The target is a nucleotidyltransferase family protein from Chloroflexota.

Target sequence: MTKPEPPARVAAVVLAAGESSRMGEPKALLAWPPSPWPHATLLSHAVLSALEAGYAPVVVVLGHDAETLRPYVPPGESVRVVVNARYAEGRATSIACGIAALEGEAIDGVLVSSVDQPRSAELLRTLREAWEAARPRPPLAAPTYGGKTGHPPLFDAALLPELLRVSEERQGLREVTARHYAERLAVPSEDALATLNVNTPEDYERALRLAGAE

Starting binder: MSVSERKKEVLRENYALFERQRAAFRRAAPGMPAEERDRRELELWDAFFGLLDELFARVEEEGRQ

Here is the predicted structure of the unmutated complex.
């Protein structure tokens, strides 16, 4: 039997640093799925789905509501919490904060995700496996649905210096993505959530229906 | 020219045009509420990536013969 190459180590950065509330409650604490268990939230789902899909370490970036949100971050040896003190300067500082927390890690790639983008572990696993298997390994991969590119993106570790330098003037990840878009791996998904963000109560109800499958 | 090289060419040409479009938008935006400005700039990005997805699909189709 031929000896396989070691599997790629792919970290995840989960962005949860911004102010986003509905009637005084952080959006990150919306139930996902609906449950009497108070720790079943968009935040816990983002962490647990990434872990289940084989991403490690998972770096959770908190900011505005850090004290309120921290008890809802699932514990684990592969889970880290960092607090971005500069969250008010914009989302780009949270991305850079999360990437900086990976300094010194022997990782091959990094997923950059957000709590308002609930994705199944299956989607995240398919994305990681497709990226890991591709030759040559692409600088980035993203899921697609219906021919449209979705989230989250997975970046090769060679792009970490670019991710550390993202700025609000350049709209954060979009400039990095654009620079490498010709070489991106499009990973087809049957999951309509691949292109959905949860911004409004209507978005949340739609996302629940899509996740529950009728 | 390979599919990969054609995609890079398409990206270079369209990114240059997109950046000029963004610069023109930003010059015209003073006095626009910050929330509206940010929303419209995100719409420009969404349209740009959507255009690239369409053009790349065409490049791939042509490469298959």
């Amino acid at each position: 039997m031929t000896k396989p190459e070691p599997p790629a180590r792919v970290a995840a950065v989960v962005l949860a640093a911004g102010e986003s509330s509905r009637m005084g409650e952080p959006k990150a604490l919306l139930a996902w799925p609906p449950s009497p268990w108070p720790h079943a939230t968009l935040l816990s789902h983002a962490v647990l789905s990434a872990l289940e899909a084989g991403y490690a370490p998972v770096v959770v970036v908190l900011g505005h509501d850090a004290e309120t949100l921290r008890p809802y971050v699932p514990p684990g040896e592969s889970v880290r919490v960092v607090v971005n003190a500069r969250y008010a300067e914009g989302r780009a500082t949270s991305i850079a904060c999360g990437i900086a927390a990976l300094e010194g890690e022997a990782i091959d790639g990094v997923l950059v995700s957000s709590v308002d983008q609930p994705r199944s572990a299956e989607l995240l696993r398919t994305l990681r496996e497709a990226w890991e298997a591709a030759r040559p390994r692409p600088p980035l991969a993203a899921p697609t649905y219906g021919g449209k590119t979705g989230h989250p993106p997975l970046f090769d570790a060679a792009l970490l210096p670019e991710l550390l330098r993202v700025s609000e003037e350049r709209q954060g990840l979009r400039e990095v993505t654009a620079r490498h878009y010709a070489e991106r791996l499009a990973v087809p998904s049957e999951d309509a959530l691949a292109t959905l963000n949860v911004n409004t109560p209507e978005d949340y109800e739609r996302a629940l229906r899509l996740a529950g499958a009728e | 020219m390979s599919v990969s090289e054609r995609k890079k060419e398409v990206l270079r040409e369209n990114y240059a045009l997109f950046e000029r479009q963004r610069a023109a938008f930003r010059r015209a935006a003073p006095g626009m509420p910050a929330e509206e400005r940010d929303r419209r700039e995100l719409e420009l990005w969404d349209a740009f990536f959507g255009l690239l997805d369409e053009l790349f699909a065409r490049v791939e189709e042509e490469g298959r013969q």

All structures here are models, and every verdict on binding is a prediction drawn from the modeled interface, not a measurement.

The first mutant, E41K/F49L/F56I, is predicted to diminish binding sharply. In the starting design, the binder's F49 lies against target R174, T177, A178 and Y181, F56 against Y181 and A182, and E41 against Q171, all from the binder's second helix. The mutant cannot be placed reliably on the target, so there are no new contacts to read. Replacing both aromatic rings with smaller aliphatic groups may leave the target helix poorly covered, but the charge reversal at 41 could also contribute. The starting design remains the incumbent.

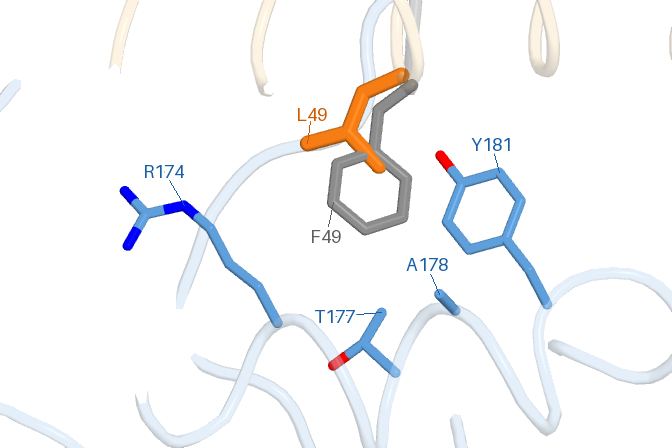
F49L near target R174, T177, A178 and Y181, with the mutant laid onto the earlier pose and, as in all close-ups, the old side chain gray, the new one orange and target residues blue. In every panel, a dashed line is a polar contact in that particular model; the description keeps to bonds found in a majority of the models.

E41I is a better predicted binder and becomes the incumbent. The isoleucine rests against target Q171, as the glutamate did. Binder R22 gives up its hydrogen bond to the backbone of target E169 for one to Q171, and binder W45 also gains a hydrogen bond to Q171. The benefit may come from this local rearrangement as much as from the isoleucine itself.

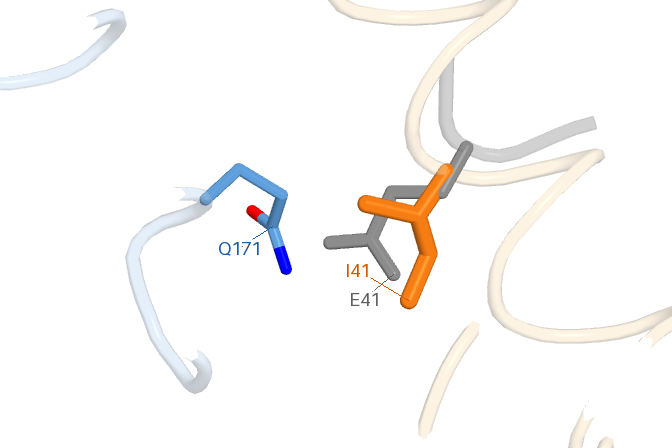
E41I beside target Q171.

L42D/G50D is predicted to boost binding, and both mutations are carried forward. The binder's L42 lay against target Q171 and R174; the aspartate keeps the R174 contact and turns it into a salt bridge. Position 50, which had no steady partner as glycine, now pairs with target K148. Binder D46 also forms a salt bridge to R174, while binder E19 and R22 lose their contacts around target R170 and Q171. Placing carboxylates opposite basic side chains is the likely gain, though the mutant does not separate the two contributions.

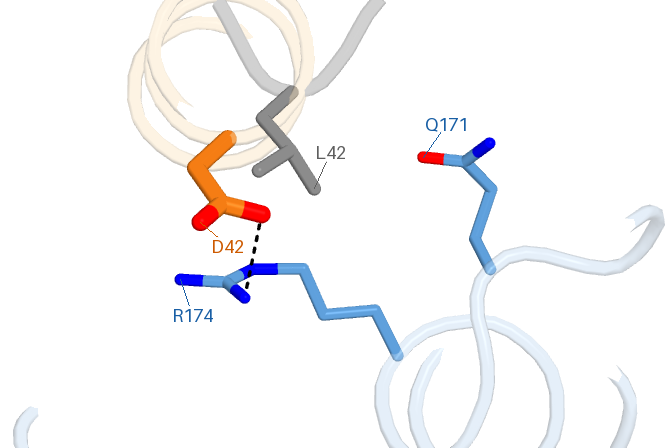
L42D with target Q171 and R174.

With E35S/D53R, predicted binding falls steeply, and the incumbent stays. Binder E35 had no steady target contact, but D53 hydrogen-bonded to target T149 and Y181 and formed a salt bridge with R184. The mutant has no dependable modeled pose. I suspect the arginine, which would bring bulk and positive charge into a polar site next to R184, although it is not tested alone.

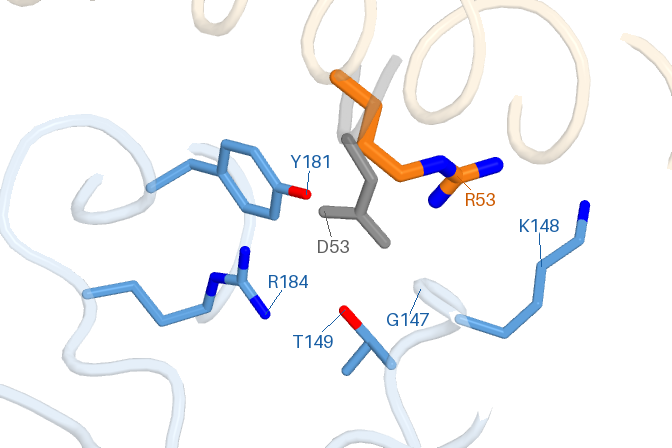
D53R among target G147, K148, T149, Y181 and R184.

Y15M/R22K/E35A is predicted to be neutral and is not kept. On the binder's first helix, methionine takes over the tyrosine's contact with target A178, and K22 forms a salt bridge with target E175 where the arginine only grazed Q171. Position 35 still has no steady partner, and binder L11 gains a contact with target A182. Either these changes matter little or they cancel, so a new salt bridge does not guarantee a predicted gain.

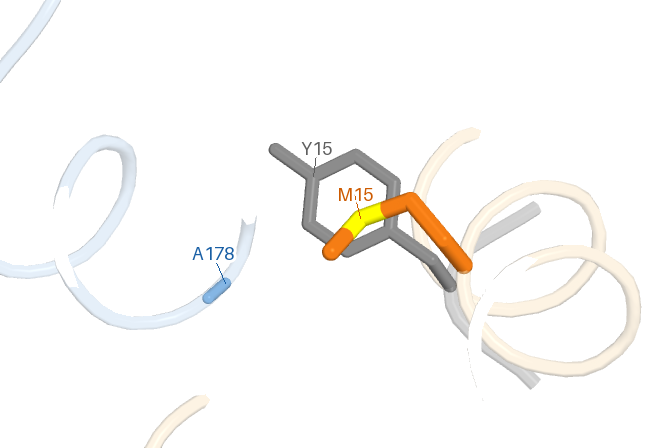
Y15M next to target A178.

R22L/I41E/D53N is predicted to be beneficial and becomes the incumbent, with glutamate restored at 41. The binder's N53 trades the salt bridge to target R184 for a hydrogen bond, still bonds to T149 and Y181, and reaches the backbone of G147 instead of that of T149. An amide can both donate and accept hydrogen bonds, which may suit this site. Binder L22 only brushes target E175, and E41 sits near that same acid, which is unfavorable on its face.

The surrounding contacts shift too. Binder R26 pairs with target E175, D38 settles against target R91, and D42 adds a salt bridge to R91, while D50 loses its bridge to K148. No one mutation can take the credit.

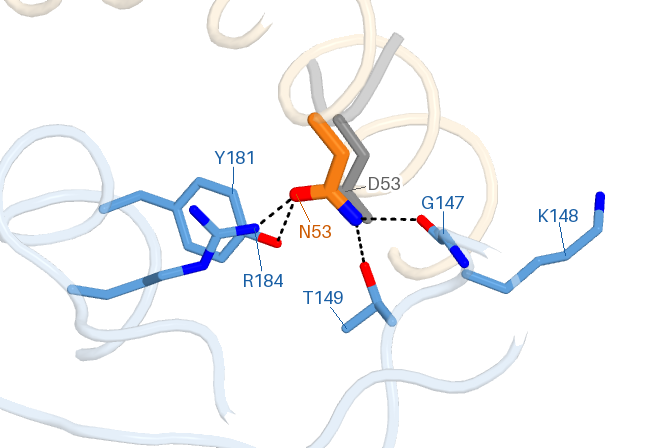
D53N with target G147, K148, T149, Y181 and R184.

E35D/D42L/D50A is a much poorer predicted binder and is dropped. The binder's D42 was bridging target R91 and R174, whereas leucine hardly reaches R174. D50 lay against target K148 and hydrogen-bonded to the side chain and backbone of T149, and alanine keeps none of this. Position 35 loses only glancing contact with target R22 and K27. The binder's R26 and D38 also let go of target E175 and R91. Removing the carboxylates at 42 and 50 is the most plausible cause.

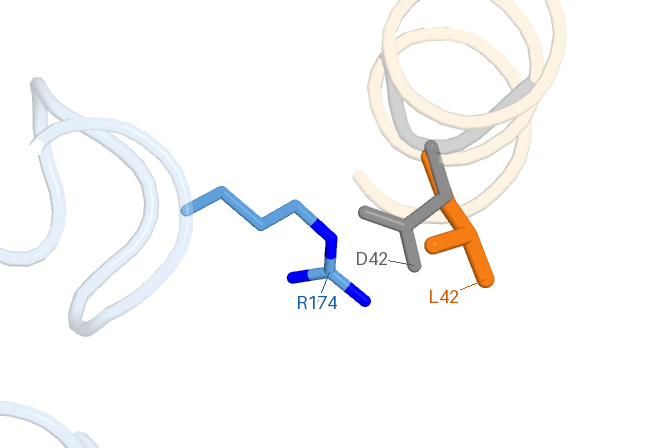
D42L near target R174, with the old binder laid onto the new pose.

D42E/W45Q is predicted to be strongly deleterious, so the incumbent holds. The longer acid at binder position 42 keeps its salt bridges to target R91 and R174 and adds a hydrogen bond to N197. Binder W45, however, spread across target R174, E175 and A178, and glutamine reaches only R174, albeit with a hydrogen bond. Binder R26 loses E175, and F49 loses T149. Losing the broad indole surface seems the likelier problem, though the extra length at 42 may also shift the fit.

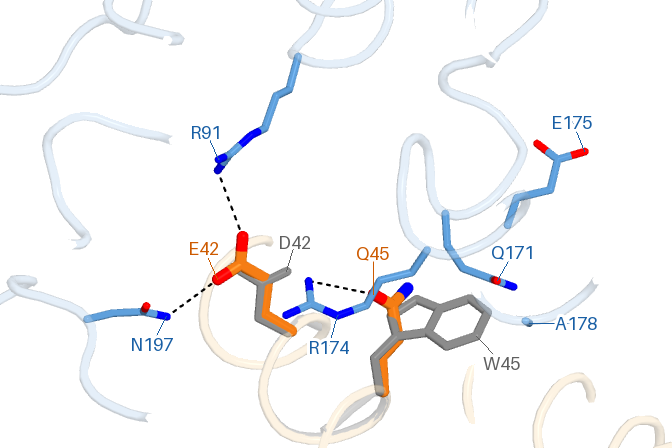
D42E and W45Q with target R91, Q171, R174, E175, A178 and N197.

K7V/K8Y/L11M, all in the binder's first helix, is predicted to diminish binding greatly and is set aside. V7 still touches target A182. Y8 keeps the lysine's contacts with A182 and E183, but has a hydrogen bond to E183 in place of the salt bridge. M11 sits more firmly on target A178 and Y181 than the leucine did, and binder F56 gains R184. Losing positive charge near E183 may matter, but the contacts do not explain so large a drop.

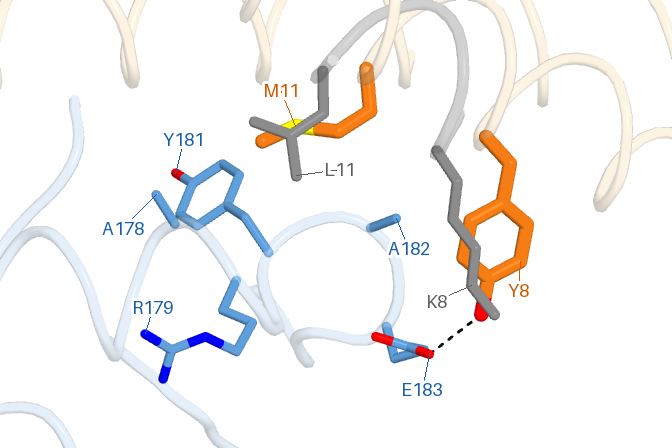
K8Y and L11M alongside target A178, R179, Y181, A182 and E183.

F49M alone gives a far poorer predicted binder and is not retained. The phenylalanine fits among target T149, R174, T177, A178 and Y181, while methionine keeps only A178 and Y181. Binder W45 picks up target Q171, but R26 and D38 lose their partners. Since this mutation stands alone, the position clearly matters in the model, probably because a flat, rigid ring fills the hollow better than a flexible chain. That also fits the earlier mutant containing F49L.

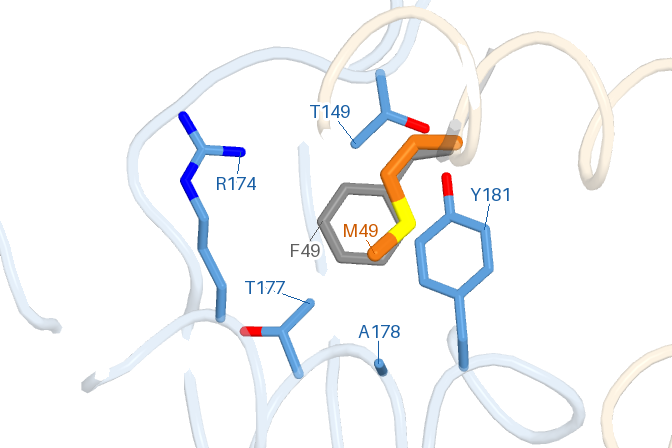
F49M among target T149, R174, T177, A178 and Y181.

For D42V, the predicted effect is strongly deleterious, leaving the incumbent in place. Valine still touches target R174 but cannot form salt bridges with it or with R91. Binder D38 and F49 lose target R91 and T149, respectively, and the return of the D50 bridge to K148 does not compensate. This isolates position 42 and, together with the leucine results, suggests that nonpolar contact is no substitute for an acid here.

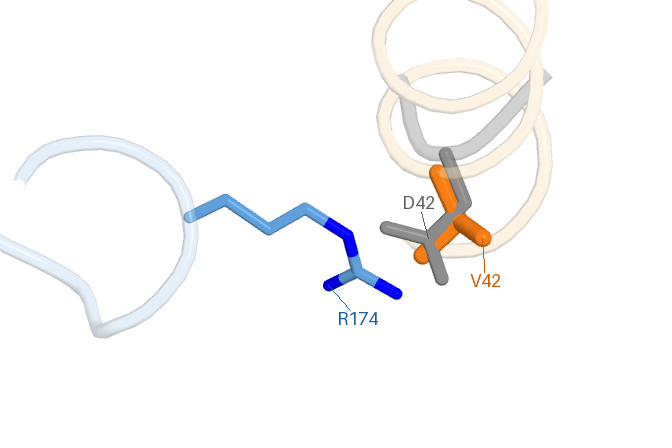
D42V beside target R174, with the old binder laid onto the new pose.

L11R/N53Y is predicted to diminish binding and is passed over. Binder R11 skims the target helix just as the leucine did. Y53 leans on target T144, G147 and K148 but makes none of the asparagine's hydrogen bonds, and binder D50 loses its bonds to T149 as well. A new backbone hydrogen bond from binder D42 to target R174 is not enough. The ring probably disrupts a polar network better served by a small side chain.

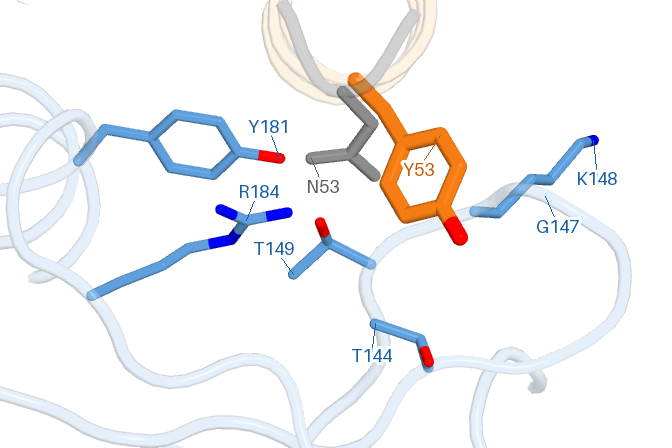
N53Y with target T144, G147, K148, T149, Y181 and R184.

L11S/W45E is a poorer predicted binder than the incumbent and is not adopted. Binder S11 hydrogen-bonds to the backbone of target A178. E45 forms a salt bridge with R174 but gives up the tryptophan's contacts with E175 and A178. The binder's first helix shifts its contacts, with Y15 meeting target E175, F18 meeting R174, and R26 leaving E175 to sit near the like-charged R174. As with glutamine, a polar bond at 45 apparently does not replace the ring's coverage, though L11S may share the blame.

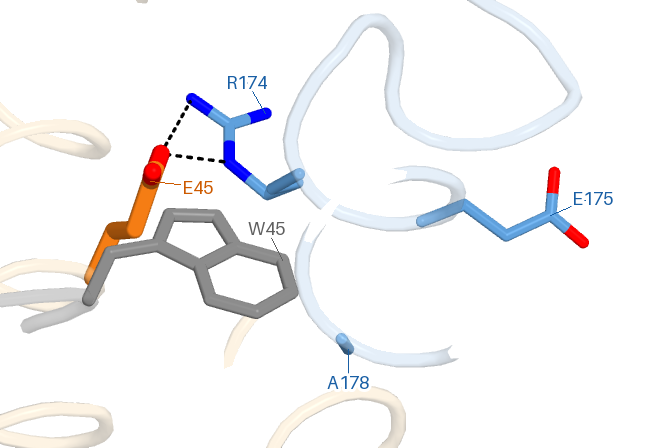
W45E near target R174, E175 and A178.

E35D/D46P is predicted to be severely deleterious and is discarded. Binder D46 hydrogen-bonded to target H151 and formed a salt bridge with R174, while proline has no steady contact. D35 remains peripheral, just grazing target E19. New contacts from binder A34 to target E89, D38 to the R91 backbone and D50 to K148 do not rescue it. Proline is the likely cause, since it both removes the carboxylate and tends to distort a helix.

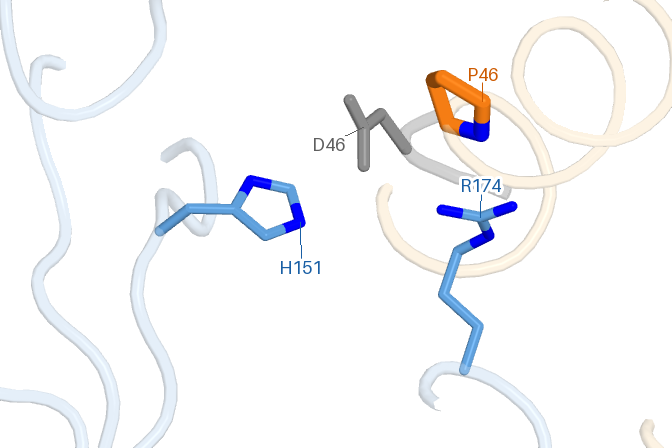
D46P with target H151 and R174.

L22I leaves predicted binding essentially unchanged, and the incumbent stays. The binder's leucine only brushed target E175, and isoleucine makes no steady contact. Binder F49 loses its contact with target R174 without evident cost. Position 22 appears to lie at the tolerant margin of this interface.

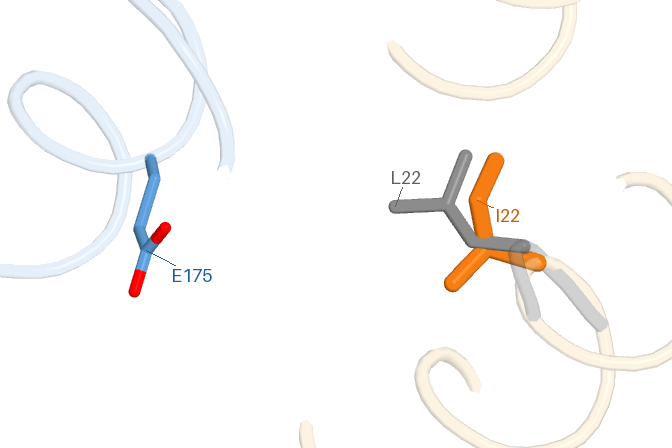
L22I near target E175.

The best design overall is the incumbent established by R22L/I41E/D53N. It differs from the start by R22L/L42D/G50D/D53N and is a far better predicted binder, with a confidently modeled interface.

Final binder: MSVSERKKEVLRENYALFERQLAAFRRAAPGMPAEERDRREDELWDAFFDLLNELFARVEEEGRQ

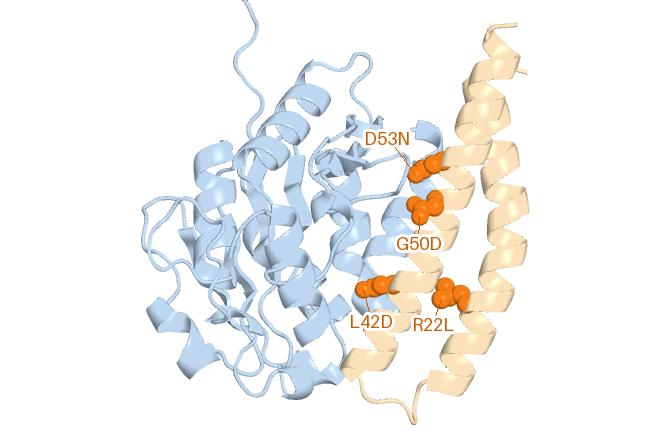
The whole final complex, with the target pale blue, the binder pale orange and side chains that differ from the start as orange spheres.

The predictions favor a binder whose second helix lays aromatic side chains along the target helix from R174 to A182, flanked by acids and small polar groups. The firmest evidence, from single mutations, is for phenylalanine at binder position 49 and aspartate at 42, the latter engaging target R91 and R174. Combined mutations support tryptophan at 45, aspartate at 46 facing H151 and R174, aspartate at 50 against K148 and T149, and asparagine at 53 bonding to G147, T149, Y181 and R184. Binder L52 and F56 cover target Y181, and K8 pairs with E183 from the first helix, though none of these is tested alone.

Binder positions 15, 22 and 35 look more permissive, and 41 shows no consistent preference. The models argue against shrinking the aromatics, making 42 nonpolar, placing a bulky or basic residue at 53, or putting proline into the contact helix. They also suggest that an added hydrogen bond or salt bridge rarely repays the loss of a well-seated ring.